The target is a DUF4833 domain-containing protein from Dyadobacter. Its binding site comprises a short helix bearing both hydrophobic and basic side chains, together with neighbouring strands and loops.

Target sequence: MKSHPTNKVVEYLLILFLTTYVLPGYAQEGYPVPPFNKNRLFYIQHSKNHNTFVYDAFIQDGNIQADKPVNVYKIAYTEKGKLTPLTLIQRKFAFGIKSKRLSANVYEMQLAASKKVTFYLNLVKSGMPKVHVTVNNRKMFLDRIFLKIKEGTSGIKVKLDYALFYGTDFDTGQNIIERTVPKE

Starting design, a 70-residue minibinder: SEKEEYKKRDIELYKLLKEKTEELKEKGIPPGLVLMYRVIYMGDDFPPDDDNEELLKLEEKDDIDFDDDD

In silico complex, binder last:
């Protein structure tokens, strides 16, 4: 088979296909990207539908507000992108933020759901808020979490297959994805 | 009314999620199932519940701690 530029493009697409086939969920799967917000930290999506939970730093006069450092809300793409606050149950049991102020504009945070993953919110040199996290011993600036629901499960018996953490490698600046599998 | 039915459902769901969380902790099972309940809740678009005073009072009295160091 001849090797020339068009053949190399096909070869790269085949390699990409095989890696995405082996690790389903690497591609964004046609999910919407939330509208730009300069204070956007990250967002959470899942495989049941396109509804998206969005995490924005609450900044006034250049400072993260200590009484509510993060504003969390839902973009209901199933309802034409309607913005809604979290319900109490969503906040308390899943997507809410528990935070601890470490110093001015530096916060340690966890999702209500889990103390296993700790997020760090701070202002970088430009004054832009960022969240970083370490997943599988790899530190990243976090952009997105994707929750893969186990197919065929629903209701109170729904199970999570895995979670994907999308971000930018803290040291190299490369886009990376880290996968975690919940322990039963 | 329909709104009152949603408020009742939210209270019952809150109690179920709390009970299941405590059951899993008592059995020594990591609370990953609690995460699955939260994903289920993502699939059901409930109306805002910021005017559900009974639910808010119930939540104020509870200190739900997910010790998920597994």
């Amino acid at each position: 088979m001849k090797s020339h530029p068009t053949n190399k493009v096909v070869e790269y697409l085949l390699i990409l296909f095989l890696t995405t086939y082996v690790l389903p969920g690497y591609a964004q799967e046609g999910y919407p990207v939330p509208p730009f917000n300069k204070n956007r930290l990250f967002y959470i999506q899942h495989s049941k539908n396109h509804n998206t939970f969005v995490y924005d730093a609450f900044i006034q006069d250049g400072n993260i507000q200590a009484d509510k450092p993060v504003n969390v809300y839902k973009i209901a793409y199933t309802e034409k992108g309607k913005l809604t606050p979290l319900t109490l149950i969503q906040r308390k049991f899943a997507f809410g933020i528990k935070s601890k102020r470490l110093s001015a504009n530096v916060y340690e945070m966890q999702l209500a759901a889990s103390k296993k993953v700790t997020f760090y919110l701070n202002l970088v040199k430009s004054g832009m808020p960022k969240v970083h996290v370490t997943v599988n011993n790899r530190k990243m600036f976090l952009d997105r979490i994707f929750l893969k629901i186990k197919e065929g499960t629903s209701g109170i018996k729904v199970k999570l297959d895995y979670a994907l953490f999308y971000g930018t490698d803290f040291d190299t600046g490369q886009n990376i994805i880290e996968r975690t599998v919940p322990k039963e | 009314s329909e709104k009152e039915e949603y408020k009742k459902r939210d209270i019952e769901l809150y109690k179920l999620l709390k009970e299941k969380t405590e059951e899993l902790k008592e059995k020594g099972i990591p609370p990953g199932l609690v995460l699955m309940y939260r994903v289920i809740y993502m699939g059901d678009d409930f109306p805002p519940d910021d005017d559900n005073e009974e639910l808010l009072k119930l939540e104020e009295k509870d200190d739900i701690d997910f010790d998920d160091d597994d």

In the starting complex, the binder's first and third helices and its loops surround target Leu88, Ile89, Lys92 and Phe93, while its acidic tail pairs with target Lys115. All structures and effects on binding are computed, and none has been measured. Each variant is built on and compared with the reference, the best design up to that point, which is initially the starting design.

## Variant 1: Y41A

Binder Tyr41, in the second helix, has no persistent target contact. Predicted binding after Y41A remains comparable, and the reference is unchanged. The binder shifts position, with Ala41 grazing target Lys48 and Val158. Contacts gained elsewhere with target Thr87, Ile89 and Ser114 may offset others lost at Leu88 and Phe93.

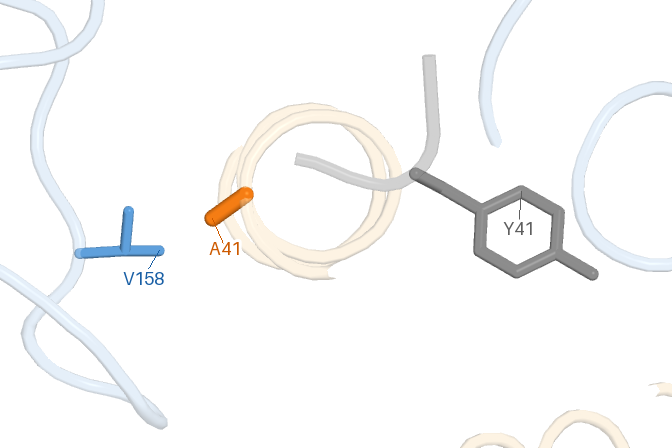
Y41A near target Val158, with the old binder laid onto the new pose; the old side chain is gray, the new one orange and target residues blue. In every panel, a dashed line is a polar contact in that particular model; some don't hold up in repeat predictions, and the text doesn't count them.

## Variant 2: L17R+D45L

Binder Leu17, in the first helix, rests against target Phe93, while binder loop residue Asp45 only brushes target Asn51 and Thr78. L17R+D45L is predicted to make binding far worse and is discarded. No reliable complex emerges. Placing a charge against an aromatic side chain's hydrophobic surroundings is a plausible cause, but the mutations are not separated.

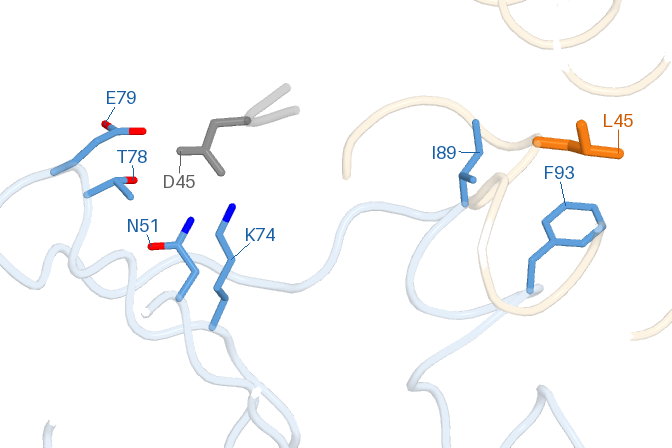
D45L laid onto the earlier design's pose, with target Asn51, Lys74 and Thr78.

## Variant 3: Y14I+M42Y

Binder Tyr14, in the first helix, covers target Leu88, Ile89 and Phe93; binder Met42, in the second, has no stable partner. The Y14I+M42Y variant probably binds far worse, according to the prediction, and is dropped. Its placement on the target is uncertain. Isoleucine may be too small to cover what the ring covers, although M42Y could also contribute.

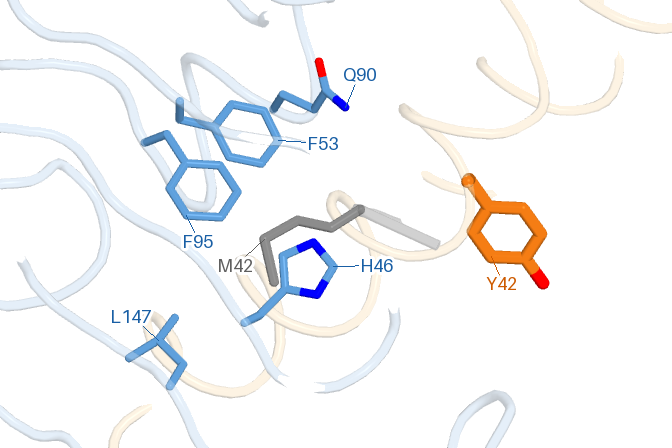
M42Y laid onto the earlier design's pose, with target His46, Phe53, Gln90, Phe95 and Leu147.

## Variant 4: D68E

Asp68, in the binder's tail, lightly contacts target Lys116. The D68E variant is expected to keep the affinity of the reference and is not adopted. Glu68 finds no lasting partner, and binder Ile64 loses contact with target Phe93. Preserving the charge at a peripheral position presumably changes little.

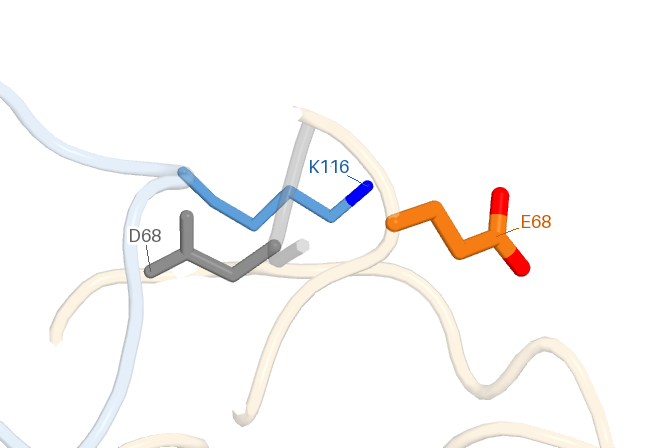
D68E and target Lys116, with the old binder laid onto the new pose.

## Variant 5: R38I

Binder Arg38, in the second helix, makes no consistent target contact. Taken alone, R38I may well give tighter predicted binding, and this variant becomes the reference. Ile38 lies against target Ile156 and Val158, and binder Asp62 gains a salt bridge to target Lys92. A branched hydrocarbon probably suits this nonpolar stretch of target loop better than a long, charged side chain does.

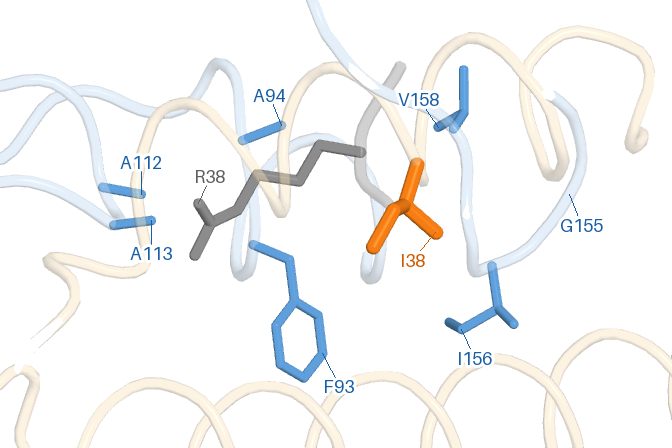
R38I with target residues including Gly155, Ile156 and Val158.

## Variant 6: D44L

Binder Asp44, in the loop after the second helix, hydrogen-bonds to target Asn49 and Asn51 and, through its backbone, to target Lys74. Computed binding deteriorates sharply after D44L, so aspartate stays. The variant cannot be placed on the target with confidence. Leucine has a similar branched shape but no side-chain hydrogen-bond acceptor, which likely matters at this polar site.

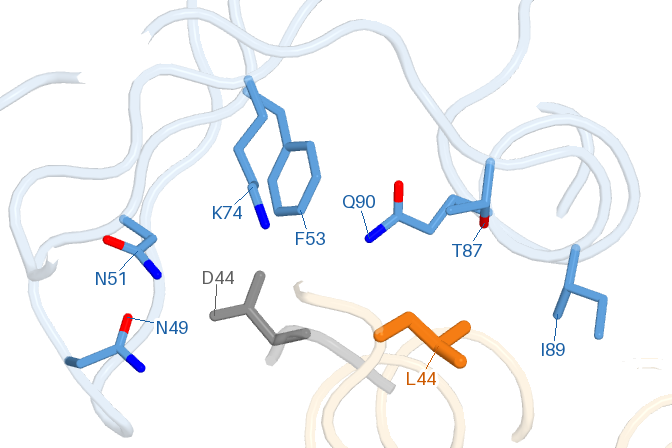
D44L with target residues including Asn49, Asn51 and Lys74.

## Variant 7: D44W

The same binder aspartate, partner of target Asn49 and Asn51, is changed to tryptophan. D44W makes the modelled binding worse and is rejected. Trp44 only skims target Lys74 and Gln90, and the salt bridge from binder Asp62 to target Lys92 disappears. Both replacements remove the carboxylate, suggesting that lost hydrogen bonding, more than bulk, is the shared problem.

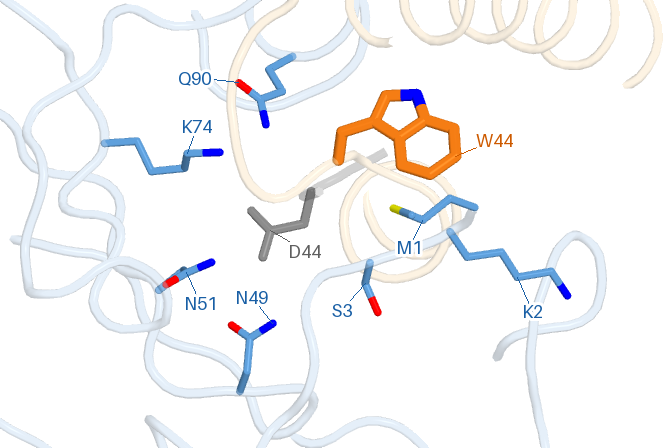
D44W with target residues including Asn49, Asn51, Lys74 and Gln90.

## Variant 8: D62Q+D69W

In the binder's C-terminal loop, Asp62 and Asp69 form salt bridges with target Lys92 and Lys115, respectively. The D62Q+D69W variant probably binds worse, as modelled, and the reference stands. Neither new residue holds a target contact, although binder Asp70 gains hydrogen bonds to target Ser114 and the backbone of Lys115. These apparently do not compensate for the lost charge pairing.

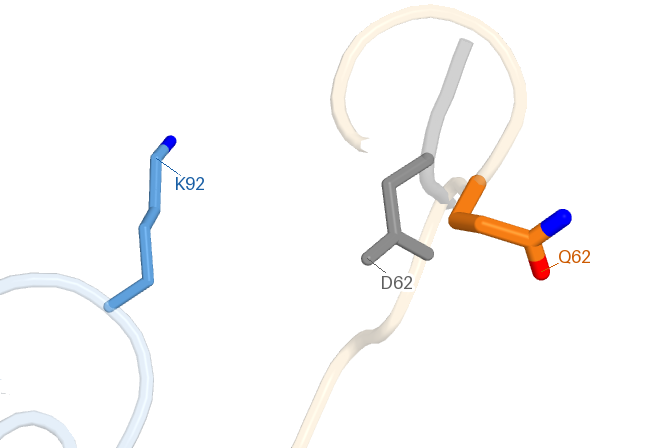
D62Q with target Lys92.

## Variant 9: M42W

In the current reference, Met42 of the binder's second helix sits against target Gly155 and Ile156. The M42W variant is predicted to lose affinity and is set aside. Trp42 meets those residues only marginally, and binder Leu16 and Asp62 lose interactions with target Ile156 and Lys92, respectively. A rigid indole may conform to this loop less readily than flexible methionine.

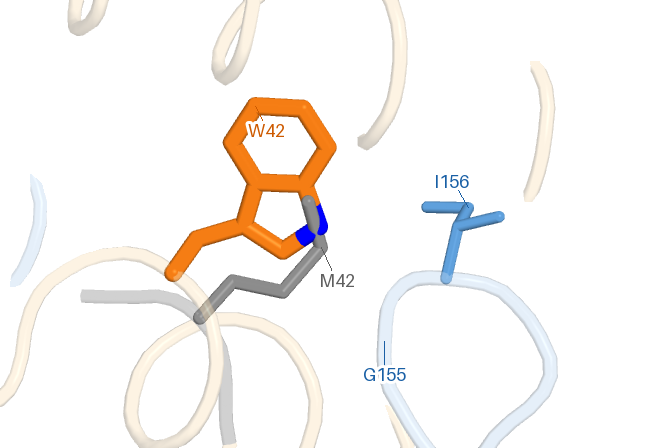
M42W with target Gly155 and Ile156.

## Variant 10: M36L+Y41L

Both positions lie in the binder's second helix. Met36 contacts target Ala94, Phe95, Leu111 and Leu147; binder Tyr41 now lies along target Lys48, Ser154, Gly155 and Val158, its backbone hydrogen-bonded to Lys48. In the prediction, M36L+Y41L may well bind less tightly than the reference, and it is not kept.

Binder Leu36 retains target Ala94 and Phe95 and adds Ala113, but loses the leucines; binder Leu41 keeps only target Val158. Shorter reach at either position could explain the decline.

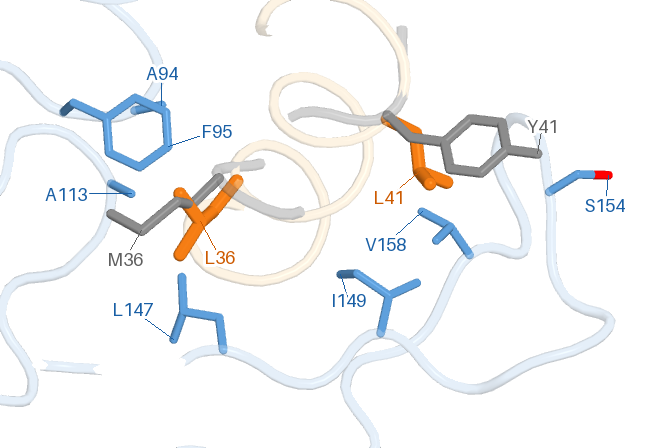
M36L+Y41L with target residues including Ala94, Phe95, Ala113, Leu147 and Val158.

## Variant 11: D70E

The binder's terminal residue, Asp70, forms a salt bridge with target Lys116. Modelled binding after D70E remains comparable, leaving the reference in place. Glu70 has no regular partner, and binder Asp62 loses its bridge to target Lys92. Such charge pairs, probably exposed to water, seem to contribute little individually.

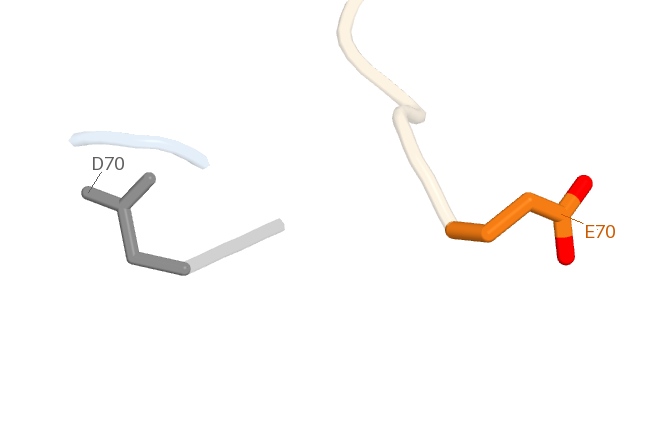
D70E with the old binder laid onto the new pose and no target residue close enough to draw.

## Variant 12: L35I+Y37A

In the binder's second helix, Leu35 grazes target Phe93 and Ala113, while Tyr37 leans on target Leu147 and Leu160. L35I+Y37A is computed to make binding better, and both mutations join R38I in the reference.

Binder Ile35 now engages target Phe93, and binder Ala37 meets target Val158, Lys159 and Leu160. Binder Leu33 also reaches target Pro182, and binder Ile40 reaches target Leu147 and Ile149. Removing the bulky ring may let the helix settle closer, but neither mutation can be credited alone.

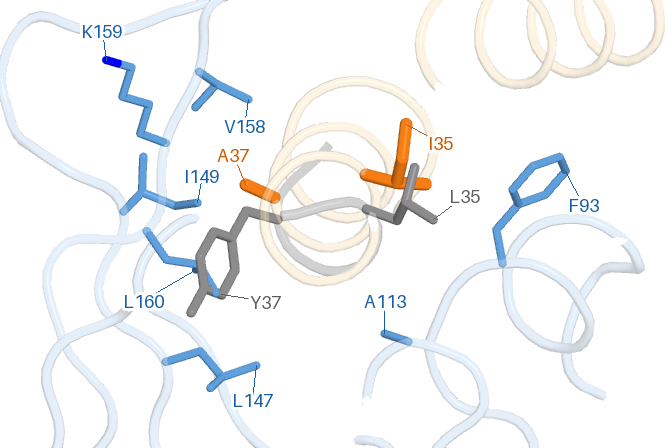
L35I+Y37A with target residues including Phe93, Leu147, Val158, Lys159 and Leu160.

## Variant 13: I40Y+I64L

Binder Ile40, in the second helix, nestles among target His46, Phe95, Leu147 and Ile149; binder Ile64, in the tail, contacts target Lys92 and Phe93. The I40Y+I64L variant probably binds worse, by prediction, and is not retained.

Binder Tyr40 hydrogen-bonds to the backbone of target Asn51 and reaches Gln45 and Phe53, but leaves Leu147 and Ile149. Binder Leu64 has no stable contact. Either loss of hydrophobic packing could outweigh the new bond.

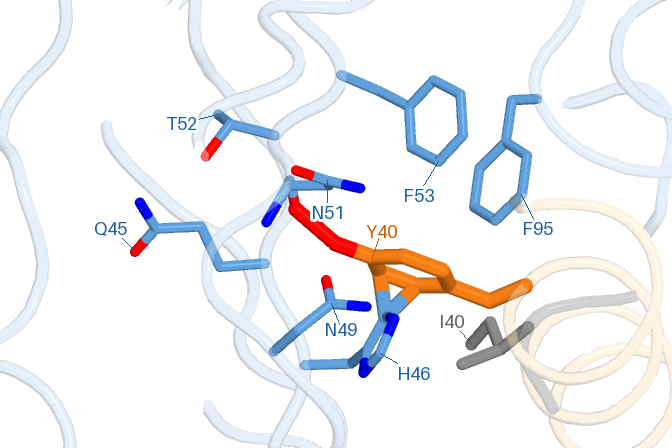
I40Y with target residues including Gln45, His46, Asn51, Phe53 and Phe95.

## Variant 14: D68E

In the present reference, binder tail residue Asp68 makes only glancing contact with target Lys115. The D68E variant is expected to match the affinity of the reference, which stays as it is. Glu68 again lacks a steady partner, suggesting that side-chain length matters little here.

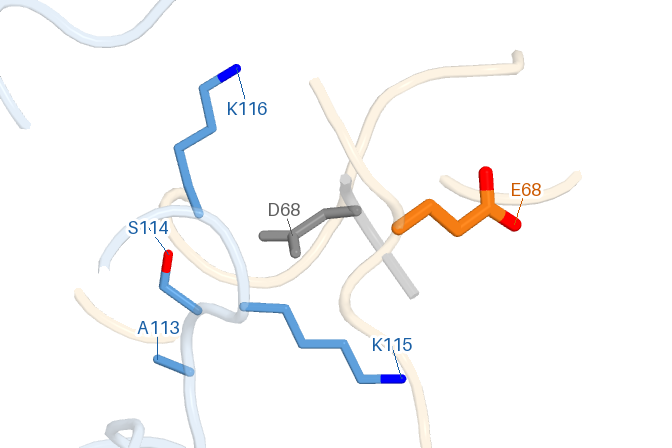
D68E with target Ala113, Ser114, Lys115 and Lys116.

## Variant 15: L13V+L17V

Leu13 and Leu17, on one face of the binder's first helix, contact target Ile89 and Phe93, respectively. As computed, L13V+L17V may well bind less tightly than the reference, so the leucines remain. The valines keep the same partners, and binder Tyr41 gains contact with target Lys48, so the contacts do not explain the result. Valine's lower helix propensity is one possibility.

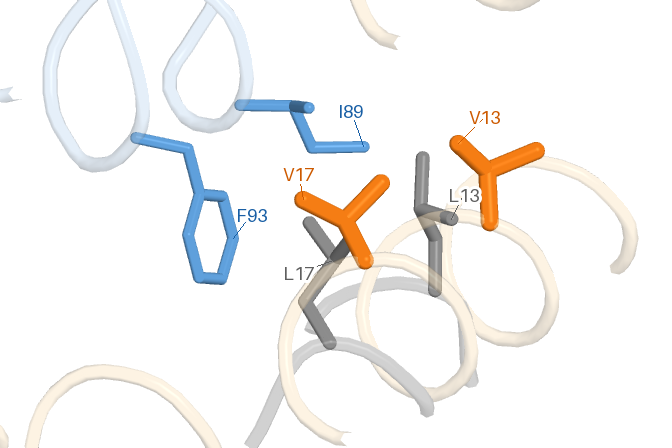
L13V+L17V with target Ile89 and Phe93.

## Variant 16: V39G

Binder Val39, in the second helix, fits against target Ile89, Gln90 and Ala94. Predicted binding deteriorates greatly after V39G, and valine is kept. Gly39 offers only a backbone hydrogen bond to target Gln90. Binder Asp44 rearranges its polar contacts, and binder Tyr14 and Asp49 lose packing against target Leu88 and Thr87, respectively. Glycine probably leaves a cavity and loosens the helix.

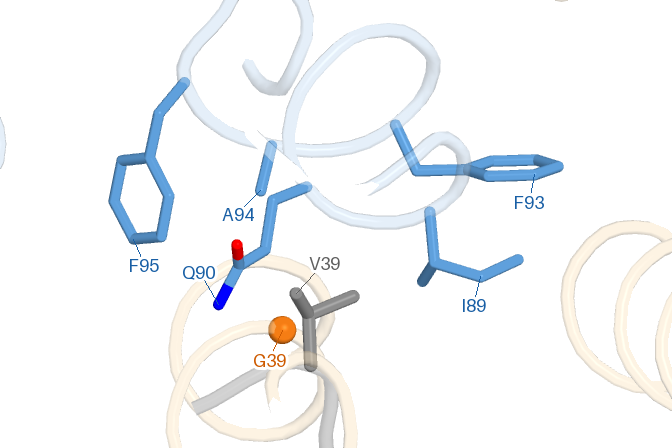
V39G with target Ile89, Gln90, Phe93, Ala94 and Phe95.

## Variant 17: F46S

Binder loop residue Phe46 only brushes target Lys74 and Thr87. F46S is predicted to make binding better and enters the reference. Ser46 contacts the same residues just as lightly, but the backbone of binder Gly43 gains a hydrogen bond to target Gln90. The benefit may be indirect, with a small polar residue letting the loop settle better than a little-used aromatic ring allows.

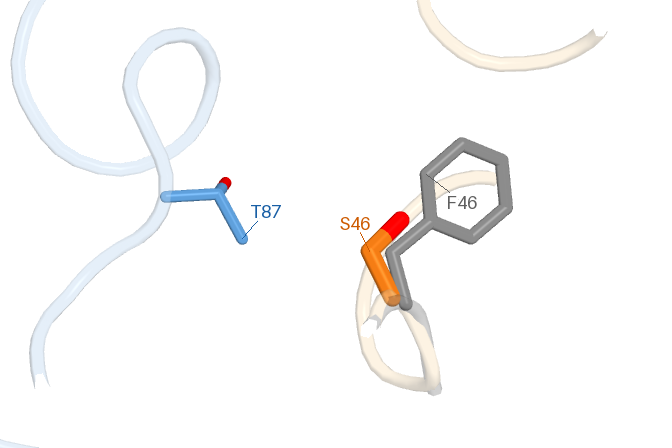
F46S with target Thr87.

## Overall best design

The best design carries L35I+Y37A+R38I+F46S. It is predicted to bind far better than the starting design, and its interface is modelled with confidence.

Final sequence: SEKEEYKKRDIELYKLLKEKTEELKEKGIPPGLVIMAIVIYMGDDSPPDDDNEELLKLEEKDDIDFDDDD

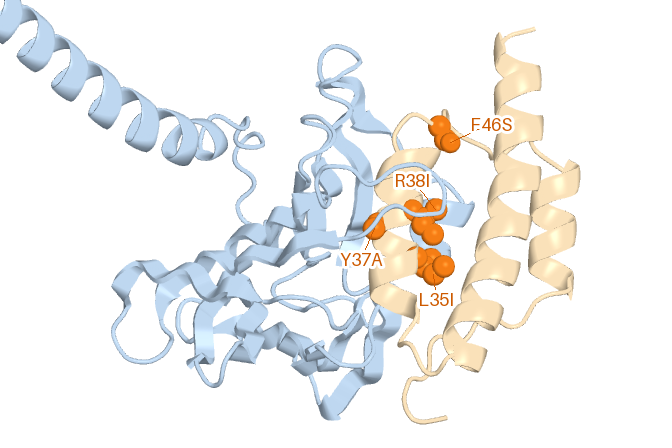
The whole final complex, with the target pale blue, the binder pale orange and side chains that differ from the start as orange spheres.

## What the target favors in a binder

The predictions favor a second helix with closely fitting nonpolar side chains. Binder Ile38 meets target Ile156 and Val158, binder Val39 meets target Ile89 and Ala94, and binder Met36 and Ile40 meet target Phe95 and Leu147. Binder Ile35 and Ala37 are favored as a pair, and methionine is preferred to tryptophan at position 42. The target's Leu88, Ile89 and Phe93 appear best covered by leucines at binder positions 13 and 17 and an aromatic ring at 14, although this evidence comes from paired mutations.

In the binder's loop, the predictions favor a hydrogen-bonding aspartate at 44, facing target Asn49 and Asn51, and a small polar residue at 46. An acidic binder tail complements target Lys92, Lys115 and Lys116, with aspartate or glutamate serving about equally at binder positions 68 and 70.

The predictions argue against arginine at binder position 38, glycine at 39 and hydrophobic residues at 44. They also disfavor shortening binder residues 36 and 41 together, combining I40Y with I64L, and removing the charges at both 62 and 69.